# Exploring a nanobody interface on a SocA-like Panacea domain

The surface this nanobody covers is mostly helical, with hydrophobic side chains lying among acidic ones and a few loop residues completing the site. It belongs to an antitoxin SocA-like Panacea domain-containing protein. All structures and effects on binding described here are computed, not measured.

Target sequence: MNDKLKAVIKYIIDIKQVKDVTPKKLQKLLYYVQSWHLALTAESDEDDEIMSSLMFPVDFEAWVHGPVIPEVYTHFKDYRGTSIDCSGFEIDYKNFLNEDEISSIDEVIEVYGNFDGNQLETLSHNEQPWQEARLGLEPLESSHNIISTKTIFHFYGERLV

Starting nanobody: QVQLQESGGGLVQAGGSLRLSCAKSGRTIGIQGMGWFRQAPGKEREFVAAIRRRGGSTNYADSVKGRFTILRDKGMNTAYLQMNSLEPEDTAVYYCAALDYSLRRGLRYEFWGQGTQVTVSS

Backbone model:
Amino acid sequence: MNDKLKAVIKYIIDIKQVKDVTPKKLQKLLYYVQSWHLALTAESDEDDEIMSSLMFPVDFEAWVHGPVIPEVYTHFKDYRGTSIDCSGFEIDYKNFLNEDEISSIDEVIEVYGNFDGNQLETLSHNEQPWQEARLGLEPLESSHNIISTKTIFHFYGERLV
Amino acid sequence: QVQLQESGGGLVQAGGSLRLSCAKSGRTIGIQGMGWFRQAPGKEREFVAAIRRRGGSTNYADSVKGRFTILRDKGMNTAYLQMNSLEPEDTAVYYCAALDYSLRRGLRYEFWGQGTQVTVSS
């Protein structure tokens, strides 16, 4: 797990002290952090612009229960439905997050941080980026399909016009 | 915190040109555009022009179309208003404003400059 992603997770858990962050809730919060940061930062959907506008350089996959970063799942899966902690992350988040990135996380947490993982799953299921990556799949079919960052940029960006 | 400072105002003859600048400092994230507004004595503040971060789209009041051009730098730290073919009716205090997006409140012109006087003599 790269240090930038660890810094985001540590900031959510230790600094913002978001309550009841299960593995499922963490995945959805990370998805909305990345998605809104991309939408608020990128000026176009050109590949270089999108790439430089990501807060952390990882893909989300369209799993049955919503967007997931596989390596984050593997790291925290043993917590199951209990709240996670990141005491093993030996990093200073200030070395990896700038003020704009912190502002993005704070705003996402203000809006999404009080929802539980099931509510966030439902929200993501009703949005085009996850739905598009699931086209042609049965509702409970496993998938590793990658959620398109261009779709994320356009879908959340519609609220900015 | 976002702060805006206008410059470039002054006195100009009718038919002349003037270029206003607006320097933005502070937070960049969430700022989705910059706009110019104006207020003449005894009138309500009115929209003049705006430019967006996404795609760089522009919008103009009907009264200034074809005469005024709004521009910005990359990163939305400076906006400009090029004003050509000025008329006495363009006389006003011109305000720069930053369009901010908040997930809770949507798009709003949350931040305003102090204004710069433009006077067009006949």
């Amino acid at each position: 797990m790269n240090d930038k992603l660890k810094a985001v997770i540590k900031y959510i858990i230790d600094i913002k002290q978001v309550k009841d962050v299960t593995p499922k809730k963490l995945q959805k919060l990370l998805y909305y952090v990345q998605s809104w940061h991309l939408a608020l930062t990128a000026e176009s959907d050109e590949d270089d612009e999108i790439m430089s506008s990501l807060m952390f350089p990882v893909d989300f996959e369209a799993w049955v229960h919503g967007p997931v970063i596989p390596e984050v799942y593997t790291h925290f899966k043993d917590y199951r439905g209990t709240s996670i902690d990141c005491s093993g992350f030996e990093i200073d988040y200030k070395n990896f997050l700038n003020e704009d990135e912190i502002s993005s996380i704070d705003e996402v947490i203000e809006v999404y941080g009080n929802f539980d993982g099931n509510q966030l799953e439902t929200l993501s299921h009703n949005e085009q980026p996850w739905q598009e990556a699931r086209l042609g799949l049965e509702p409970l079919e496993s998938s590793h399909n990658i959620i398109s960052t261009k779709t994320i940029f356009h879908f959340y960006g519609e609220r900015l016009v | 915190q976002v702060q805006l400072q206008e410059s470039g105002g002054g006195l100009v003859q009718a038919g002349g040109s003037l270029r206003l600048s607006c320097a933005k400092s502070g937070r960049t994230i969430g700022i989705q555009g910059m706009g110019w507004f104006r207020q003449a004595p005894g009138k309500e503040r009115e929209f003049v022009a705006a430019i967006r971060r996404r795609g760089g789209s522009t919008n103009y009041a009907d009264s200034v179309k074809g005469r005024f051009t709004i521009l910005r730098d990359k990163g939305m730290n400076t906006a400009y208003l090029q004003m050509n073919s000025l008329e006495p009716e363009d006389t006003a205090v011109y305000y720069c404003a930053a369009l901010d997006y908040s997930l809770r409140r949507g798009l709003r012109y949350e931040f305003w400059g102090q204004g710069t006087q433009v006077t067009v003599s006949s």

Numbering runs sequentially along each chain, without an antibody numbering scheme. At the start, the binder's CDR1 lies by target Leu40 and Asp100, while CDR2 reaches Glu43 and Phe153. CDR3 covers target Trp36, the helix from Glu107 to Val111, and the chain's end around Leu160.

Each mutant is built on and compared with the template, meaning the best design so far.

## Arg53 to Glu

When Arg53 to Glu is introduced in CDR2, the predicted complex is far weaker. The arginine forms a salt bridge with target Glu43, whereas glutamate puts a negative charge beside it. Repulsion is the likely problem. Binder Gln32 and Gly55 also lose hydrogen bonds to the target backbone, and a new salt bridge from binder Lys74 to Glu43 does not make up the difference.

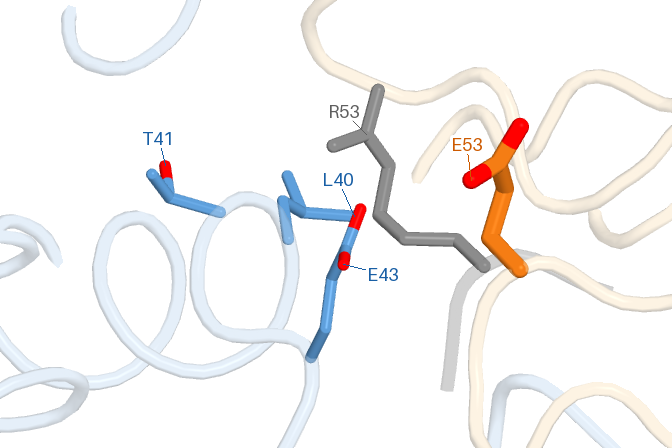
Arg53 to Glu near target Leu40, Thr41 and Glu43, with the old side chain in gray, the new one in orange and target residues in blue. Here and below, any dashes link polar atoms that lie close in one sampled model; the text counts only contacts that most of the models share.

## Leu107 to Tyr

The binder with Leu107 to Tyr is a weaker predicted hit than the template. Both side chains rest against target Leu160 and Val161, and tyrosine adds a hydrogen bond to the Leu160 backbone. However, binder Arg54 loses touch with Leu160, and binder Tyr101 with Trp36 and Arg159. The larger ring in CDR3 may gain its bond at its neighbors' expense.

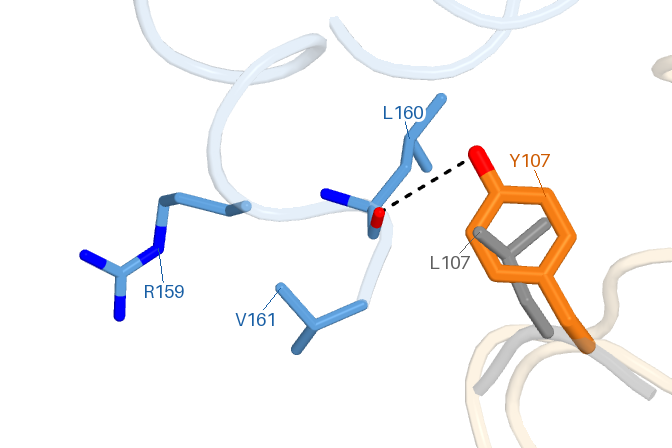
Leu107 to Tyr beside target Arg159, Leu160 and Val161.

## Arg52 to Val

The Arg52 to Val variant is expected to bind on par with the template. Valine gives up this CDR2 arginine's hydrogen bond to the backbone of target Leu160 and makes no lasting contact itself. Next door, binder Arg53 gains hydrogen bonds to the backbone of target Ala39 and Leu40, perhaps offsetting the loss. The template keeps Arg52.

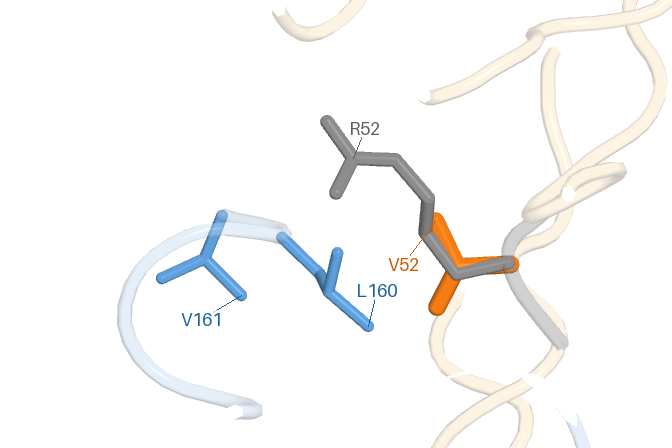
Arg52 to Val near target Leu160 and Val161.

## Arg54 to Gln

With Arg54 to Gln, the predicted affinity falls. This CDR2 arginine hydrogen-bonds to the backbone of target Ala39 and Phe153 while lying along Phe153, Gly157 and Leu160. Glutamine only touches Glu43 and Phe153. It is polar too, but probably lacks the reach to do both jobs, and new backbone bonds from binder Arg53 do not rescue it.

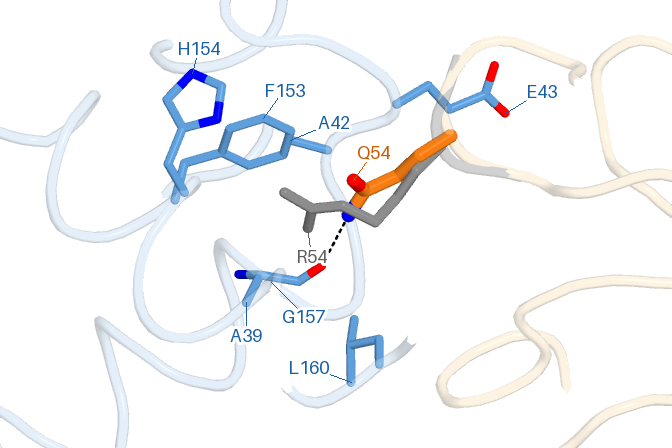
Arg54 to Gln among target Ala39, Glu43, Phe153, Gly157 and Leu160.

## Thr28 to Arg

When Thr28 to Arg is introduced in CDR1, the modelled complex is about as tight as before. Threonine's backbone hydrogen bond to target Asp100 gives way to a salt bridge with Glu107, and binder Arg27 pairs with Asp100. Meanwhile, binder Ile29 loses its hold on Leu40 and its backbone bond to Asp100. The gains and losses appear to cancel, and Thr28 stays.

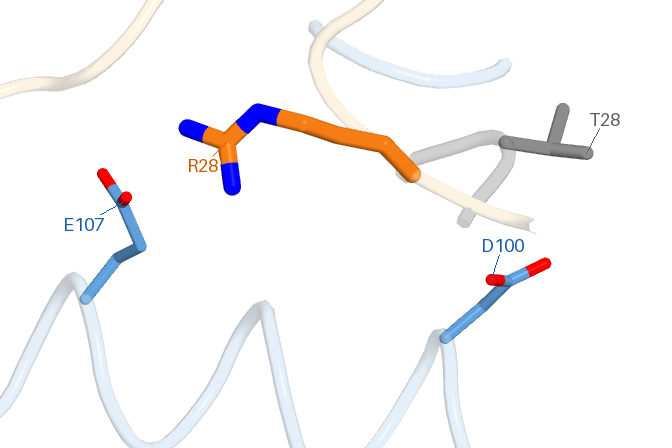
Thr28 to Arg with target Asp100 and Glu107.

## Gly55 to Leu

As a predicted hit, the binder with Gly55 to Leu is comparable to the template. The main-chain hydrogen bond between this CDR2 position and target Glu43 survives, and leucine adds contact with Ser44 and Phe153. There seems to be room for a side chain here but little reward for this one, so it is not carried forward.

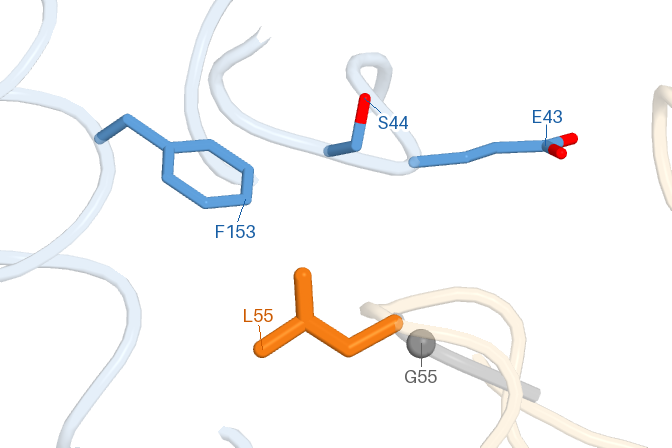
Gly55 to Leu beside target Glu43, Ser44 and Phe153.

## Thr28 to Asn

The Thr28 to Asn variant is expected to bind more strongly than the template. Both residues make the same backbone hydrogen bond to target Asp100, so the contacts do not explain the gain. Asparagine may suit the shape of CDR1 better, though that is conjecture. This mutant becomes the template.

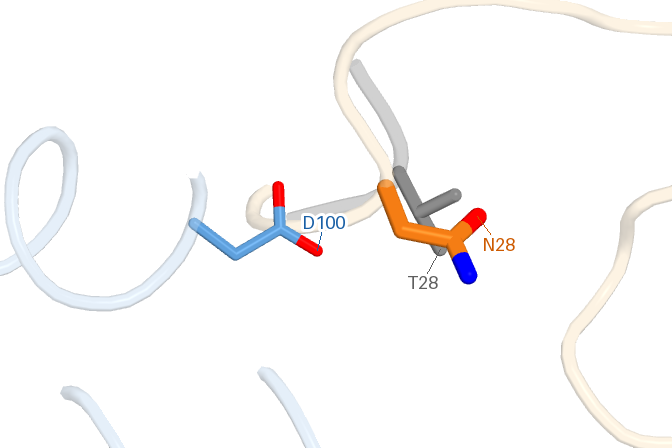
Thr28 to Asn next to target Asp100.

## Ile29 to Ala

With Ile29 to Ala, the predicted affinity rises. Alanine gives up isoleucine's contact with target Leu40 but still touches Asp100 and bonds to it through the backbone. Binder Gly30 and Arg53 now hydrogen-bond to the Leu40 backbone, and binder Arg27 settles against Glu99, although Gly55 loses its bond to Glu43. Less bulk plausibly lets CDR1 sit closer to the target. The template now carries Asn28 and Ala29.

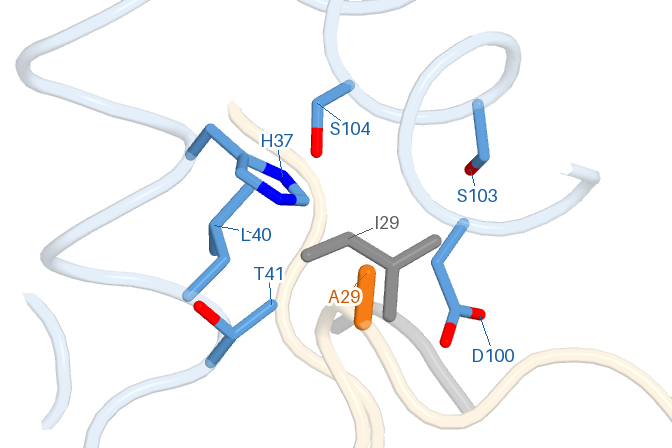
Ile29 to Ala near target Leu40, Asp100, Ser103 and Ser104.

## Asn28 to Gly

When Asn28 to Gly is introduced, the predicted complex is weaker. The backbone bond to target Asp100 remains, but binder Gly30 and Arg53 lose their bonds to Leu40, and binder Ser102 its bond to Glu107. A new salt bridge from binder Arg27 to Asp106 is not enough. Glycine's flexibility may unsettle the arrangement of CDR1.

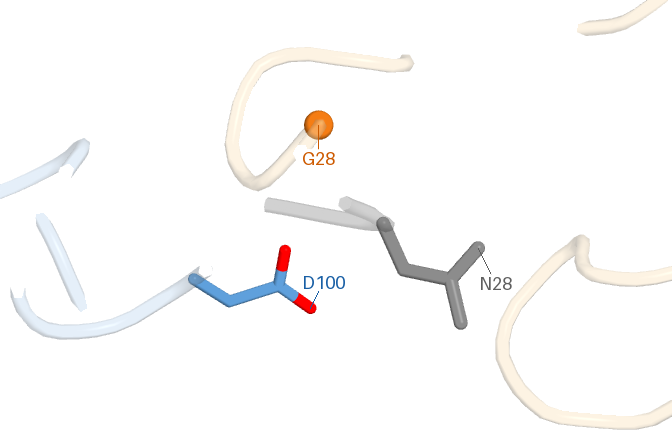
Asn28 to Gly next to target Asp100.

## Tyr101 to Val

The binder with Tyr101 to Val makes a weaker hit than the template in the prediction. This CDR3 tyrosine spans target Trp36, Leu40, Arg159 and Leu160, while valine reaches only Leu160. Binder Arg54 loses its contact with Leu160 as well. Valine is hydrophobic, but apparently too small to cover this broad patch.

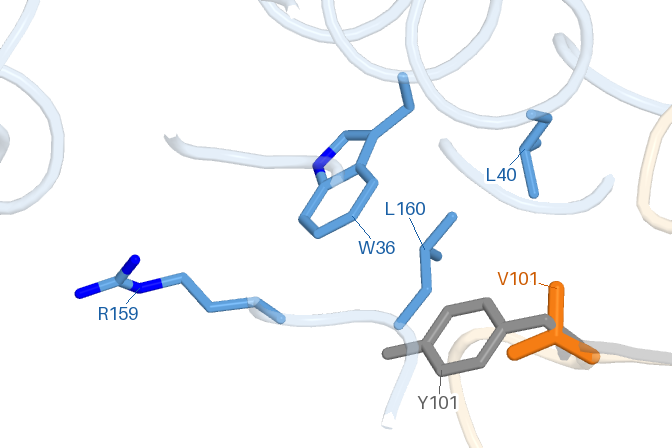
Tyr101 to Val facing target Trp36, Leu40, Arg159 and Leu160.

## Gly30 to Phe

The Gly30 to Phe variant is expected to show weaker binding than the template. The ring adds CDR1 contacts with target Leu40, Ser104 and Glu107, but glycine's main-chain hydrogen bond to Leu40 disappears. So does the salt bridge between binder Arg53 and target Glu43. The added bulk probably holds the loop's backbone away from the surface.

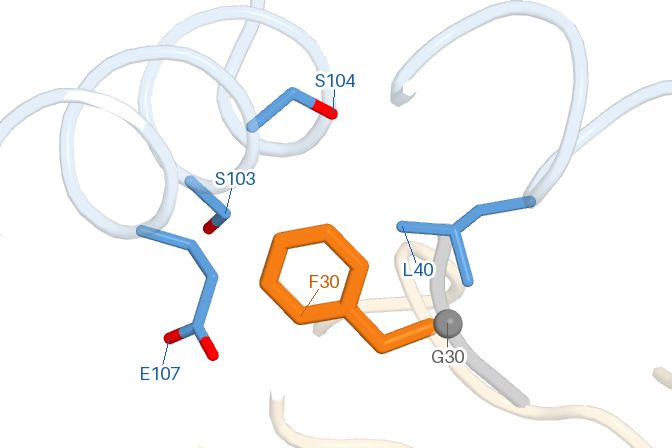
Gly30 to Phe among target Leu40, Ser103, Ser104 and Glu107.

## Gly30 to His

With Gly30 to His, the computed affinity drops. Histidine touches target Leu40, Ser103 and Glu107, but neither it nor binder Arg53 retains a hydrogen bond to the Leu40 backbone. A polar ring and a nonpolar one thus lose the same main-chain bond, which suggests that size is the trouble.

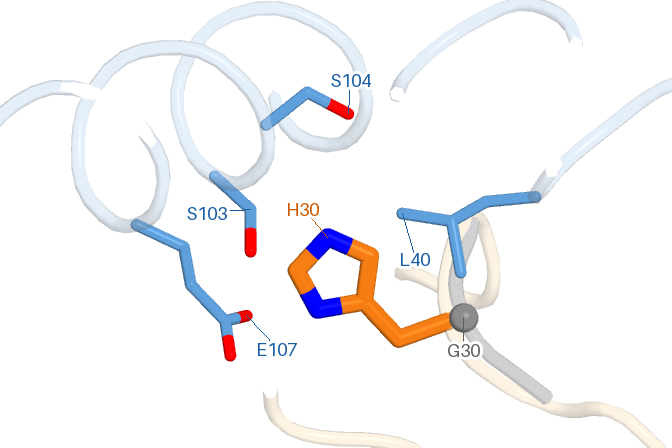
Gly30 to His among target Leu40, Ser103, Ser104 and Glu107.

## Arg54 to Tyr

When Arg54 to Tyr is introduced, the modelled complex is less tight. Tyrosine lies against target Glu43, Ser44 and Phe153, without arginine's contact with Leu160 or its hydrogen bonds to the Ala39 and Phe153 backbone. Binder Arg53 also loses its salt bridge to Glu43. Aromatic contact seems a poor substitute for those polar anchors.

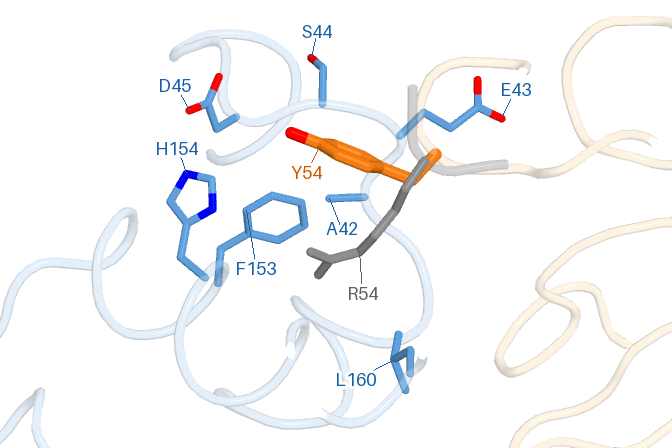
Arg54 to Tyr near target Glu43, Ser44, Phe153 and Leu160.

## Leu103 to Pro

The binder with Leu103 to Pro is predicted to be a weaker hit than the template. This CDR3 leucine nestles among target Trp36, Glu107, Val108 and Val111, and its backbone hydrogen-bonds to Glu107. Proline keeps only the Val111 contact, and binder Tyr101 slips off Trp36. Proline's short reach and lack of a backbone NH could both contribute.

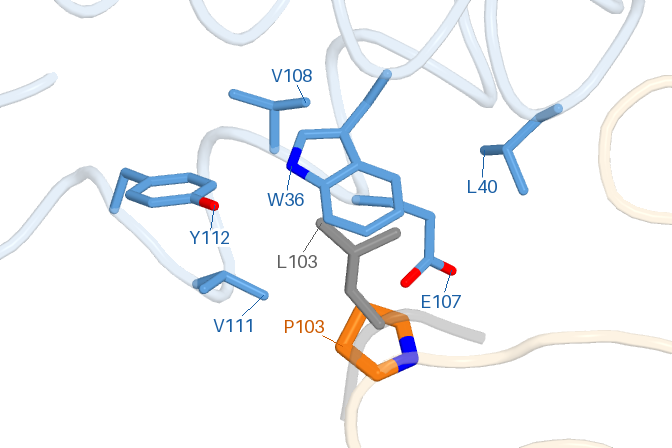
Leu103 to Pro facing target Trp36, Glu107, Val108 and Val111.

## Arg27 to Leu

The Arg27 to Leu variant is expected to bind less strongly than the template. Leucine keeps this CDR1 position's contact and backbone bond with target Glu99, and also touches Asp100. Further along, binder Gly30 and Arg53 lose their bonds to Leu40, and Arg53 its salt bridge to Glu43. A positive charge may suit this acidic corner better, although Arg27 forms no salt bridge in the template.

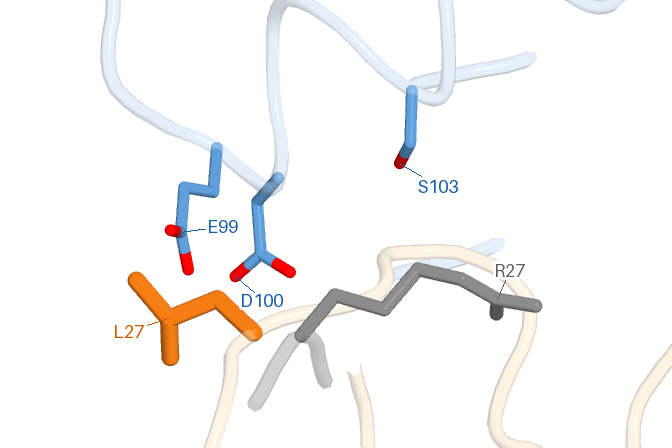
Arg27 to Leu beside target Glu99, Asp100 and Ser103.

## Arg54 to Trp

With Arg54 to Trp, the predicted affinity declines. Tryptophan spreads over target Glu43, Ser44, Phe153 and His154, while binder Arg53 loses its bond to Leu40. Like glutamine and tyrosine, tryptophan misses Leu160 and the backbone bonds to Ala39 and Phe153. That shared loss suggests the site depends on arginine's long stem and hydrogen-bonding tip.

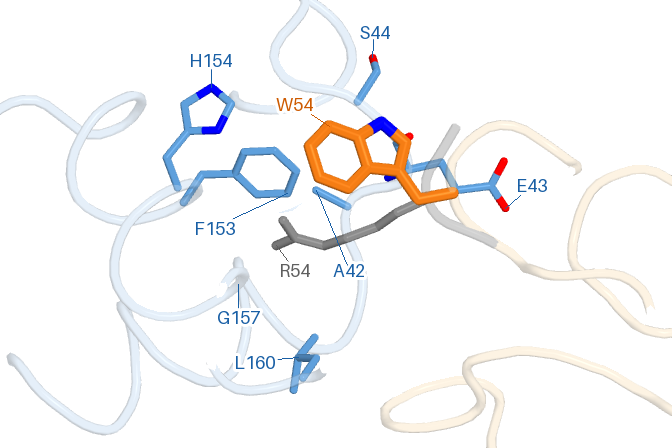
Arg54 to Trp near target Glu43, Ser44, Phe153 and His154.

## The resulting design

The best design carries Thr28 to Asn and Ile29 to Ala, both in CDR1. Its interface is modelled with confidence, and it is predicted to bind far better than the starting nanobody.

Final sequence: QVQLQESGGGLVQAGGSLRLSCAKSGRNAGIQGMGWFRQAPGKEREFVAAIRRRGGSTNYADSVKGRFTILRDKGMNTAYLQMNSLEPEDTAVYYCAALDYSLRRGLRYEFWGQGTQVTVSS

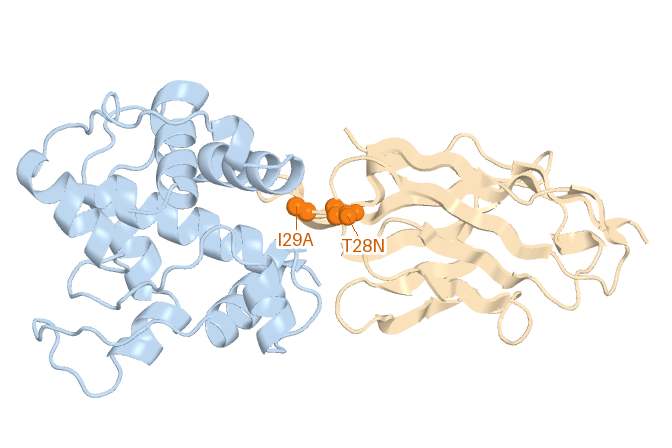
The whole final complex, with the target in pale blue, the binder in pale orange and the side chains of the Thr28 to Asn and Ile29 to Ala mutations as orange spheres.

## What this target wants from a binder

In CDR1, the predictions favor a backbone that can hydrogen-bond to target Glu99, Asp100 and Leu40. That means small residues at binder positions 29 and 30, here alanine and glycine. Asparagine is the best residue tried at 28, and arginine is preferred to leucine at 27.

In CDR2, they favor binder Arg53 paired with target Glu43, which framework Arg72 also engages, and binder Arg54 reaching the backbone of Ala39 and Phe153. Positions 52 and 55 look more forgiving, though each was changed only once.

In CDR3, they favor side chains large enough to cover the hydrophobic surface: binder Tyr101 across target Trp36, Leu40 and Leu160, and binder Leu103 against Trp36, Val108 and Val111. Binder Ser102 and Arg104 add polar links to target Glu107 and Glu110.

The predictions argue most strongly against a negative charge at binder position 53. They also disfavor glycine at 28, rings at 30, 54 or 107, valine at 101 and proline at 103. On this surface, extra side-chain contact tends not to pay when it displaces an existing backbone hydrogen bond.